Side-chain swaps in a nanobody directed against a DUF7668 protein

The target is a DUF7668 domain-containing protein from Rhodospirillales.

Target sequence: MAKATRFSLSDGERQAIADLVGVLARGAFEDLVRDGRAGRLSAAELKRVIAQYGRRLTELPGSAFDLADCYRLEDKPEKLAIDLPLWTVEDGRSDLTLSLTLQRMGSEIALRIDDLHVL

Starting nanobody, numbered sequentially: QVQLVESGGGLVQAGGSLRLSCAASESISSFNTMGWFRQAPGPEREFVATIRLEFGRIYYRNSVKGRFTISRDNAKNTVYLQMNNMKPEDTAVYYCAAARGSAISLPDLYDYWGQGTQVTVSS

Predicted complex (target, then binder):
């Protein structure tokens, strides 16, 4: 069973995640679909989940990554699953959680959304 | 033609336990995710628990966390839901679901569904 590992993300990986969250916060969902970072979610699904949550997303503060849970495969350490709470204007830290898959490919990173949820 | 078959549903008194099984017609290692959803009277299927098979990462609905446990047996192509300390609000039809791509809580991302098994918790 994979275990959560905080602080395992590189500065570049943190920046890539922060950039993705910035796109979400600006409501530019079609950009995420176009570049593949939306994964299997459509722009309409991302919009609907955020609208139903009823709060305005903000960019991540630098400390947000202290709350990230990272999981890796024992036999494929270059793949990570990441669960990260999002921030909102109204509440600051929220229980709206972004689930991501990150693939390390040498010096490059592939990042995609798996889900956006309140469990 | 993937088939998922649930079993183990029934009537249980509050505080009791049930174990659901979901047998897949093919190797469960071919799926990214398998899990359980439930539907009480109403139109929506509610997320209960999923396992991302590649990562072994497990997710639970908050209201069942600590009471329910999802597990798998790859040799039997089966996923289980152990439900302990059951409450009347757990009453629902429980559905097994599987996806070949990433999925967690969103039922629309699941490609295959079982027929459902009724679980009733009496007070």
């Amino acid at each position: 069973m994979a275990k959560a590992t905080r602080f395992s993300l590189s500065d570049g990986e943190r920046q890539a995640i922060a950039d993705l969250v910035g796109v979400l916060a600006r409501g530019a969902f079609e950009d995420l679909v176009r570049d593949g970072r939306a994964g299997r979610l459509s722009a309409a699904e991302l919009k609907r989940v955020i609208a139903q949550y009823g709060r305005r997303l903000t960019e991540l503060p630098g400390s947000a990554f202290d709350l990230a849970d990272c999981y890796r495969l024992e036999d494929k350490p270059e793949k990570l699953a990441i669960d990260l709470p999002l921030w909102t204007v109204e509440d600051g830290r929220s229980d709206l959680t972004l689930s991501l898959t990150l693939q390390r490919m040498g010096s490059e990173i592939a990042l995609r959304i798996d889900d956006l949820h309140v469990l | 033609q993937v088939q998922l078959v649930e079993s183990g549903g029934g009537l249980v008194q509050a505080g009791g336990s049930l174990r659901l099984s979901c047998a897949a017609s093919e190797s469960i290692s071919s799926f990214n995710t398998m899990g359980w959803f439930r539907q009480a009277p109403g139109p929506e299927r509610e997320f209960v628990a999923t396992i991302r098979l590649e990562f072994g990462r497990i997710y639970y609905r908050n209201s069942v966390k600590g009471r329910f446990t999802i597990s798998r047996d790859n040799a039997k192509n089966t996923v289980y839901l152990q439900m302990n300390n059951m409450k009347p609000e757990d009453t629902a039809v429980y559905y097994c679901a599987a996806a070949r791509g990433s999925a967690i809580s969103l039922p629309d991302l699941y490609d295959y569904w079982g027929q459902g098994t009724q679980v009733t918790v009496s007070s």

All structures and outcomes here are computed predictions, untested by experiment.

1. The first variant is E54M. In the binder's CDR2, E54 rests against target L73 and forms a salt bridge with K79. With E54M, the binder is expected to bind less tightly. Methionine still touches L73 but cannot pair with the lysine, which suggests that the charge matters here.

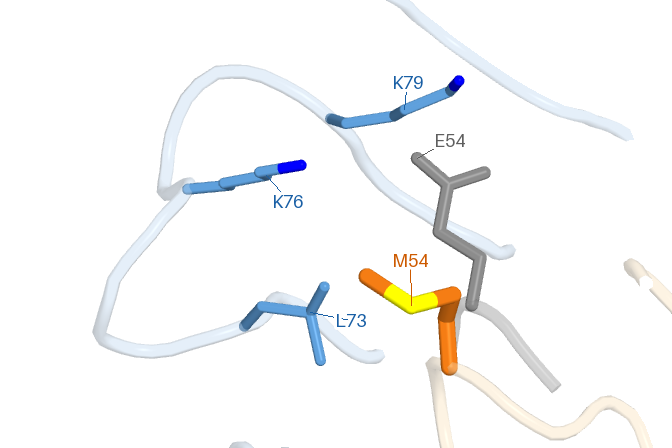
E54M beside target L73, K76 and K79, with the old side chain gray, the new one orange and target residues blue. Only one of the repeated predictions is pictured each time, with dashes for its possible hydrogen bonds; only those that persist from model to model count as bonds in the text.

2. S102N alters a CDR3 serine that hydrogen-bonds to target D114 and, through its backbone, to R40. The prediction is that binding stays about the same. Asparagine keeps both bonds and adds one to target T101, but binder N62 loses its backbone bond to target L119, and binder D111 its salt bridge to R40. These changes may cancel, and serine stays.

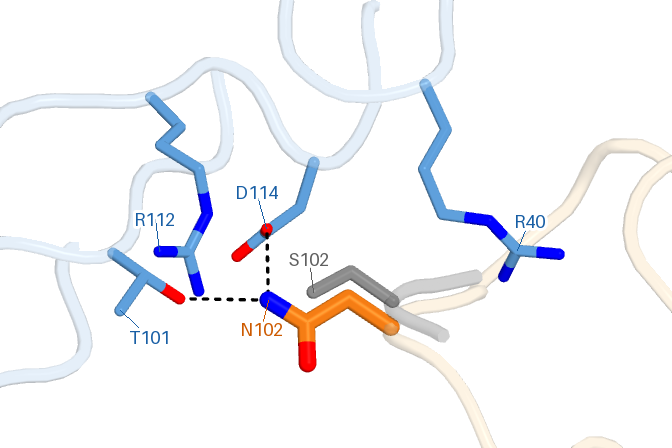
S102N with target R40, T101, R112 and D114.

3. F55G/L109R changes both loops. In CDR2, F55 lies against target L73, K79, L80 and A81; in CDR3, L109 contacts target R40 and forms a backbone hydrogen bond with it. Once both swaps are introduced, the nanobody becomes a far weaker binder in the model, with no reliable placement. Losing the ring and setting arginine beside arginine could each be costly, but this variant cannot separate them.

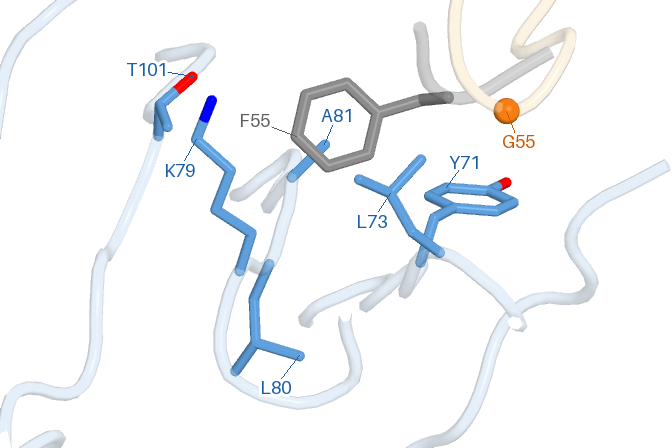
F55G, laid onto the baseline pose, with target Y71, L73, K79, L80, A81 and T101.

4. L109Y replaces only the binder leucine that lies on target R40. The swap is expected to weaken binding greatly, and no dependable complex emerges. The aromatic ring may be too bulky to let the backbone keep its bond to R40.

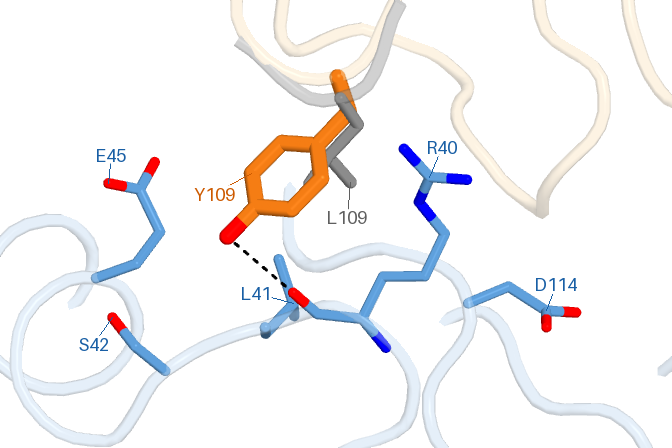
L109Y with target R40, L41, S42, E45 and D114.

5. R57F/L106S replaces a CDR2 arginine that touches target Y71 and pairs with D83, and a CDR3 leucine that contacts target L41 and D115. In the model, the binder appears to hold the target far less tightly and finds no convincing position. The loss of positive charge, of nonpolar bulk, or of both could be responsible.

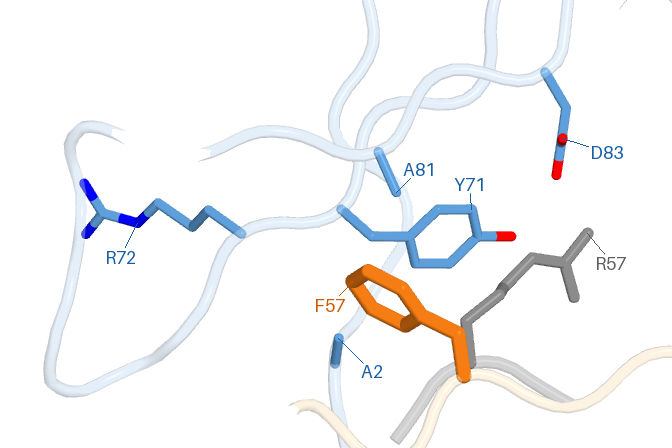
R57F, laid onto the baseline pose, with target A2, Y71, R72, A81 and D83.

6. S105D changes a CDR3 serine that hydrogen-bonds to target D115 through both backbone and side chain. The predicted interface is far worse than the baseline's, and its geometry is uncertain. A carboxylate placed so near D115 is probably repelled.

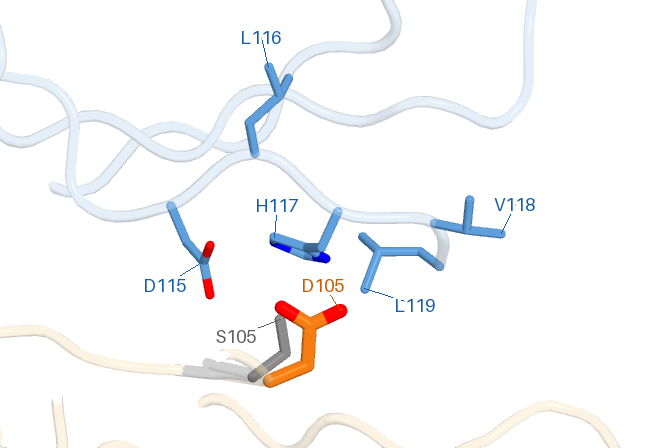
S105D with target D115, L116, H117, V118 and L119.

7. G101I adds a branched side chain to CDR3, where glycine only grazes target R40. With G101I, the binder is expected to bind much less tightly, and it cannot be placed with confidence. The loop may need glycine's small size or backbone freedom.

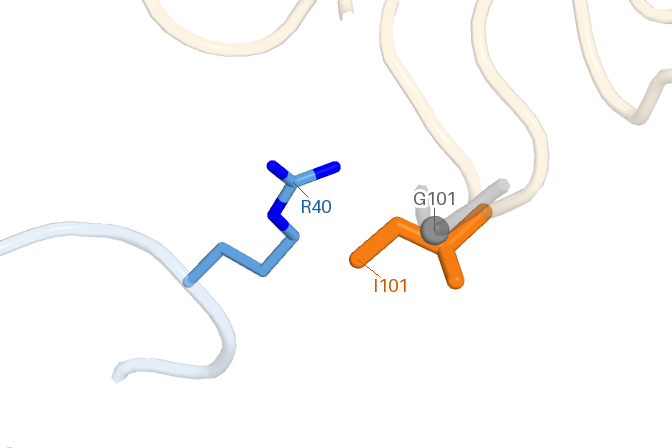
G101I beside target R40.

8. G101N puts a polar side chain at the same point of faint contact with target R40. The prediction is that binding weakens sharply. Asparagine does settle against R40, but neighboring binder S102 loses its backbone bond to that residue. Since polar and nonpolar replacements both fare badly, the likely problem is having a side chain here at all.

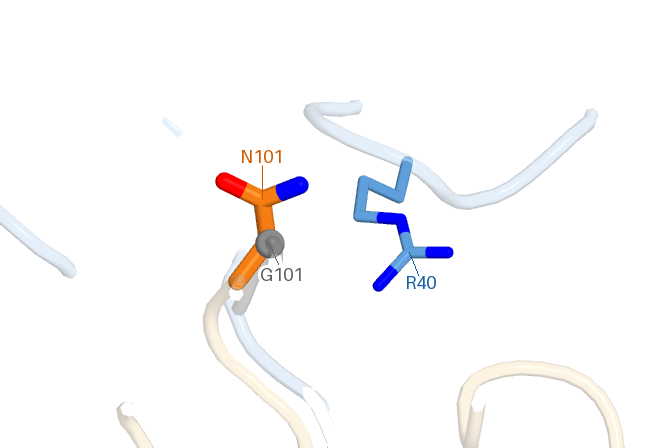
G101N beside target R40.

9. F55Y/I104F adds a hydroxyl to the binder ring lying on target L73, K79, L80 and A81, and enlarges the CDR3 isoleucine touching target D115. With both introduced, the nanobody becomes a much weaker predicted binder, lacking a trustworthy pose. Phenylalanine may crowd the D115 region, although neither swap can be blamed individually.

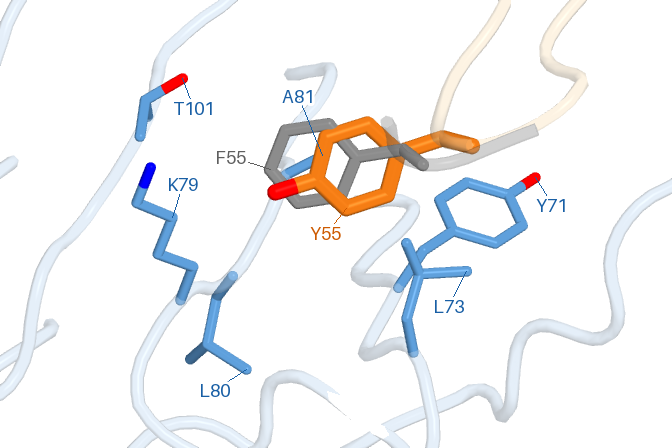
F55Y with target Y71, L73, K79, L80, A81 and T101.

10. Y59I replaces a CDR2 tyrosine that hydrogen-bonds to target D83 and lies against D83 and L119. The swap is expected to weaken binding severely. Isoleucine retains only L119, and binder S102 loses its bond to target D114. New contacts from binder L106 and L109 to target V49 and L41, respectively, do not compensate, so tyrosine's reach and hydroxyl both seem valuable.

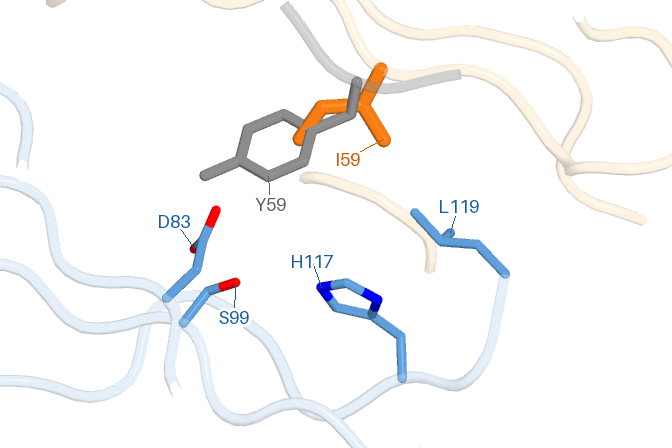
Y59I with target D83, S99, H117 and L119.

11. L106W enlarges the CDR3 leucine resting on target L41 and D115. The modelled binder appears to hold the target about as tightly as before. Tryptophan touches target L41, E45 and V49 and hydrogen-bonds to D115 and the L116 backbone. There seems to be room for it, but the contacts do not explain why nothing is gained. Leucine stays.

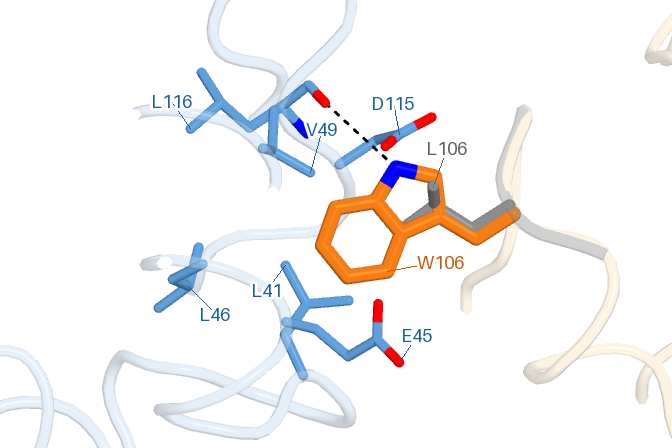
L106W with target L41, E45, L46, V49, D115 and L116.

12. F55G, now alone, removes the binder ring that covers target L73, K79, L80 and A81. The predicted interface is far poorer than the baseline's, with no settled pose. The ring's packing therefore looks essential. This swap could account for variant 3 by itself, leaving the effect of L109R unknown.

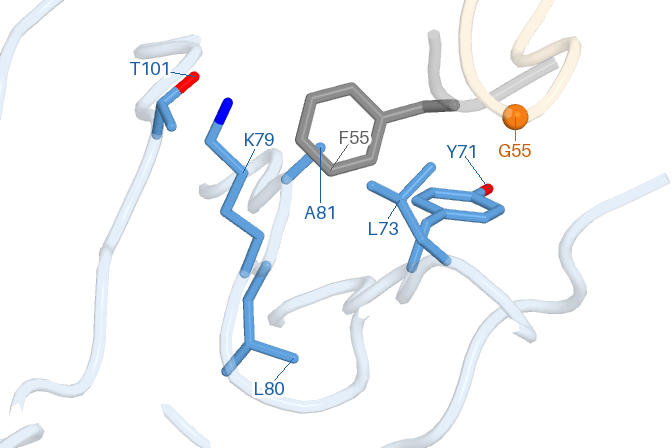
F55G, laid onto the baseline pose, with target Y71, L73, K79, L80, A81 and T101.

13. D108K reverses the charge of a CDR3 aspartate lying close to E45, on a target helix. With D108K, the binder is expected to bind more tightly. Lysine forms a salt bridge with E45, so the gain probably comes from turning repulsion into attraction. This variant becomes the baseline.

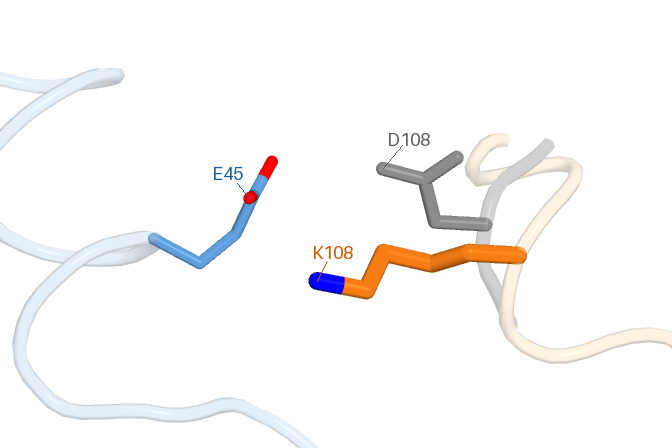
D108K beside target E45.

14. L109I moves the branch point of the binder leucine that contacts and backbone-bonds to target R40. The prediction is that binding weakens. Isoleucine keeps those interactions and also reaches target L41, but binder G101 and S102 both lose backbone bonds to R40. Branching nearer the backbone may disturb the loop's fit, and leucine is retained.

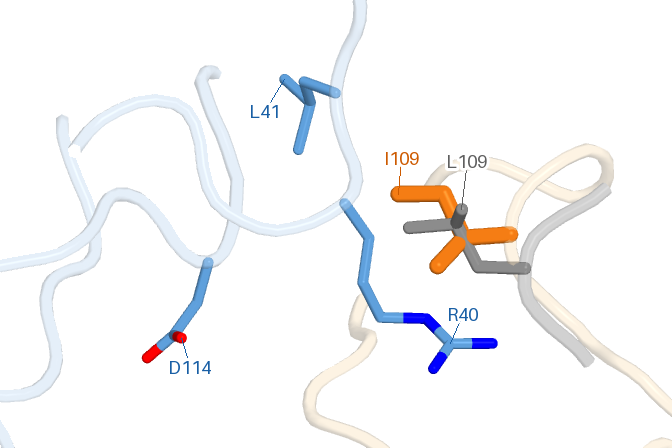
L109I with target R40, L41 and D114.

15. S105V removes the binder hydroxyl that bonds to target D115. Once it is introduced, the nanobody becomes a tighter binder in the model. Valine keeps the backbone bond to D115 and packs against target H117, and binder I104 gains the same two interactions. Binder R57 also gains a salt bridge to target D69, while F55 loses target L80 and G101 its bond to R40. Packing on H117 seems worth more than the hydroxyl, and S105V joins D108K in the baseline.

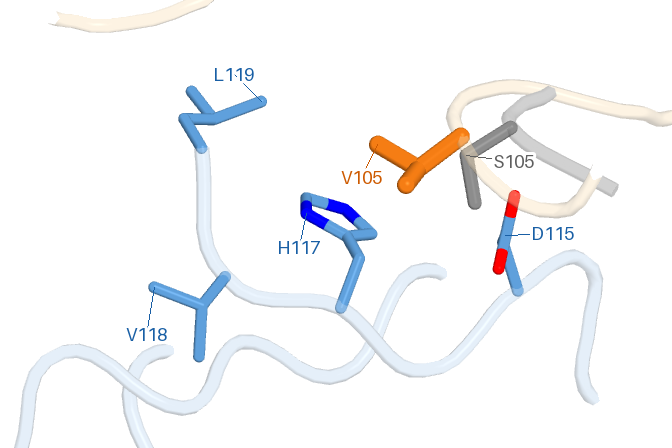
S105V with target D115, H117, V118 and L119.

16. F55Y/R57K makes two conservative swaps in CDR2. In the baseline, F55 touches target A4, L73 and A81, while R57 rests on target Y71 and pairs with D69 and D83. The combination is expected to improve binding and is carried forward. Y55 contacts target Y71, R72, L73 and A81; K57 keeps Y71 and D69 but gives up D83. Binder R52 gains a hydrogen bond to Y71 and L106 a contact with target L41, while E54 loses its bridge to target K79. A closer fit around Y71 may explain the gain, though neither swap is isolated. Tyrosine's acceptance here casts suspicion on I104F in variant 9, but the baselines differ.

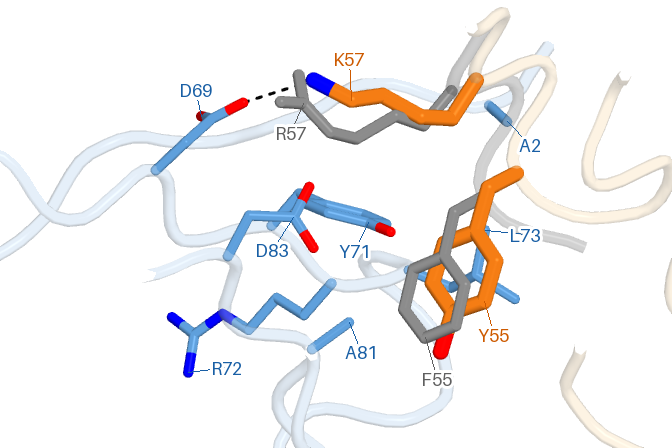
F55Y/R57K with target A2, D69, Y71, R72, L73, A81 and D83.

The best design overall carries F55Y/R57K/S105V/D108K. It is predicted to bind far better than the starting nanobody, with a confidently modelled interface.

Final sequence: QVQLVESGGGLVQAGGSLRLSCAASESISSFNTMGWFRQAPGPEREFVATIRLEYGKIYYRNSVKGRFTISRDNAKNTVYLQMNNMKPEDTAVYYCAAARGSAIVLPKLYDYWGQGTQVTVSS

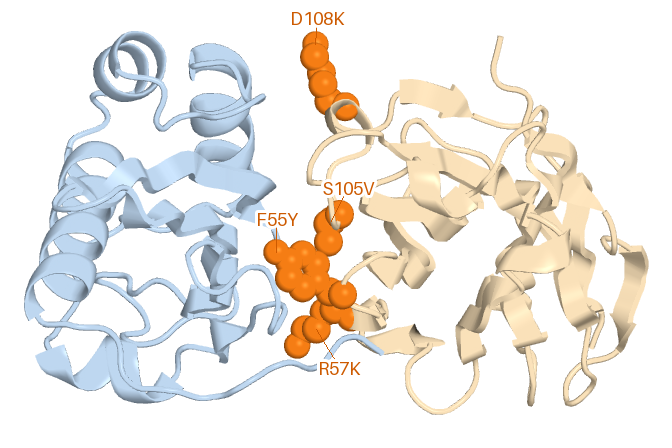
The final complex, with the target pale blue, the binder pale orange and side chains that differ from the start as orange spheres.

In CDR2, the predictions favor an aromatic ring at 55 against target L73 and A81, and a tyrosine at 59 that reaches target D83. The best design also has a positive side chain at 57 near target D69, and a glutamate at 54 that pairs with a target lysine, K76 in the final model. Framework residues F47 and N62 rest on the target's terminal L119.

In CDR3, the predictions favor preserving backbone bonds to target R40 and D115. Glycine at 101 and leucine at 109 seem to allow the fit around R40. Position 105 suits a small nonpolar side chain against target H117, and 108 suits a lysine near target E45, although the final model shows contact there without a salt bridge. Asparagine at 102 and tryptophan at 106 are tolerated without benefit.

The predictions argue against acidic side chains at binder positions 105 and 108, larger residues at 101, tyrosine or isoleucine at 109, and giving up the charge at 54 or the rings at 55 and 59.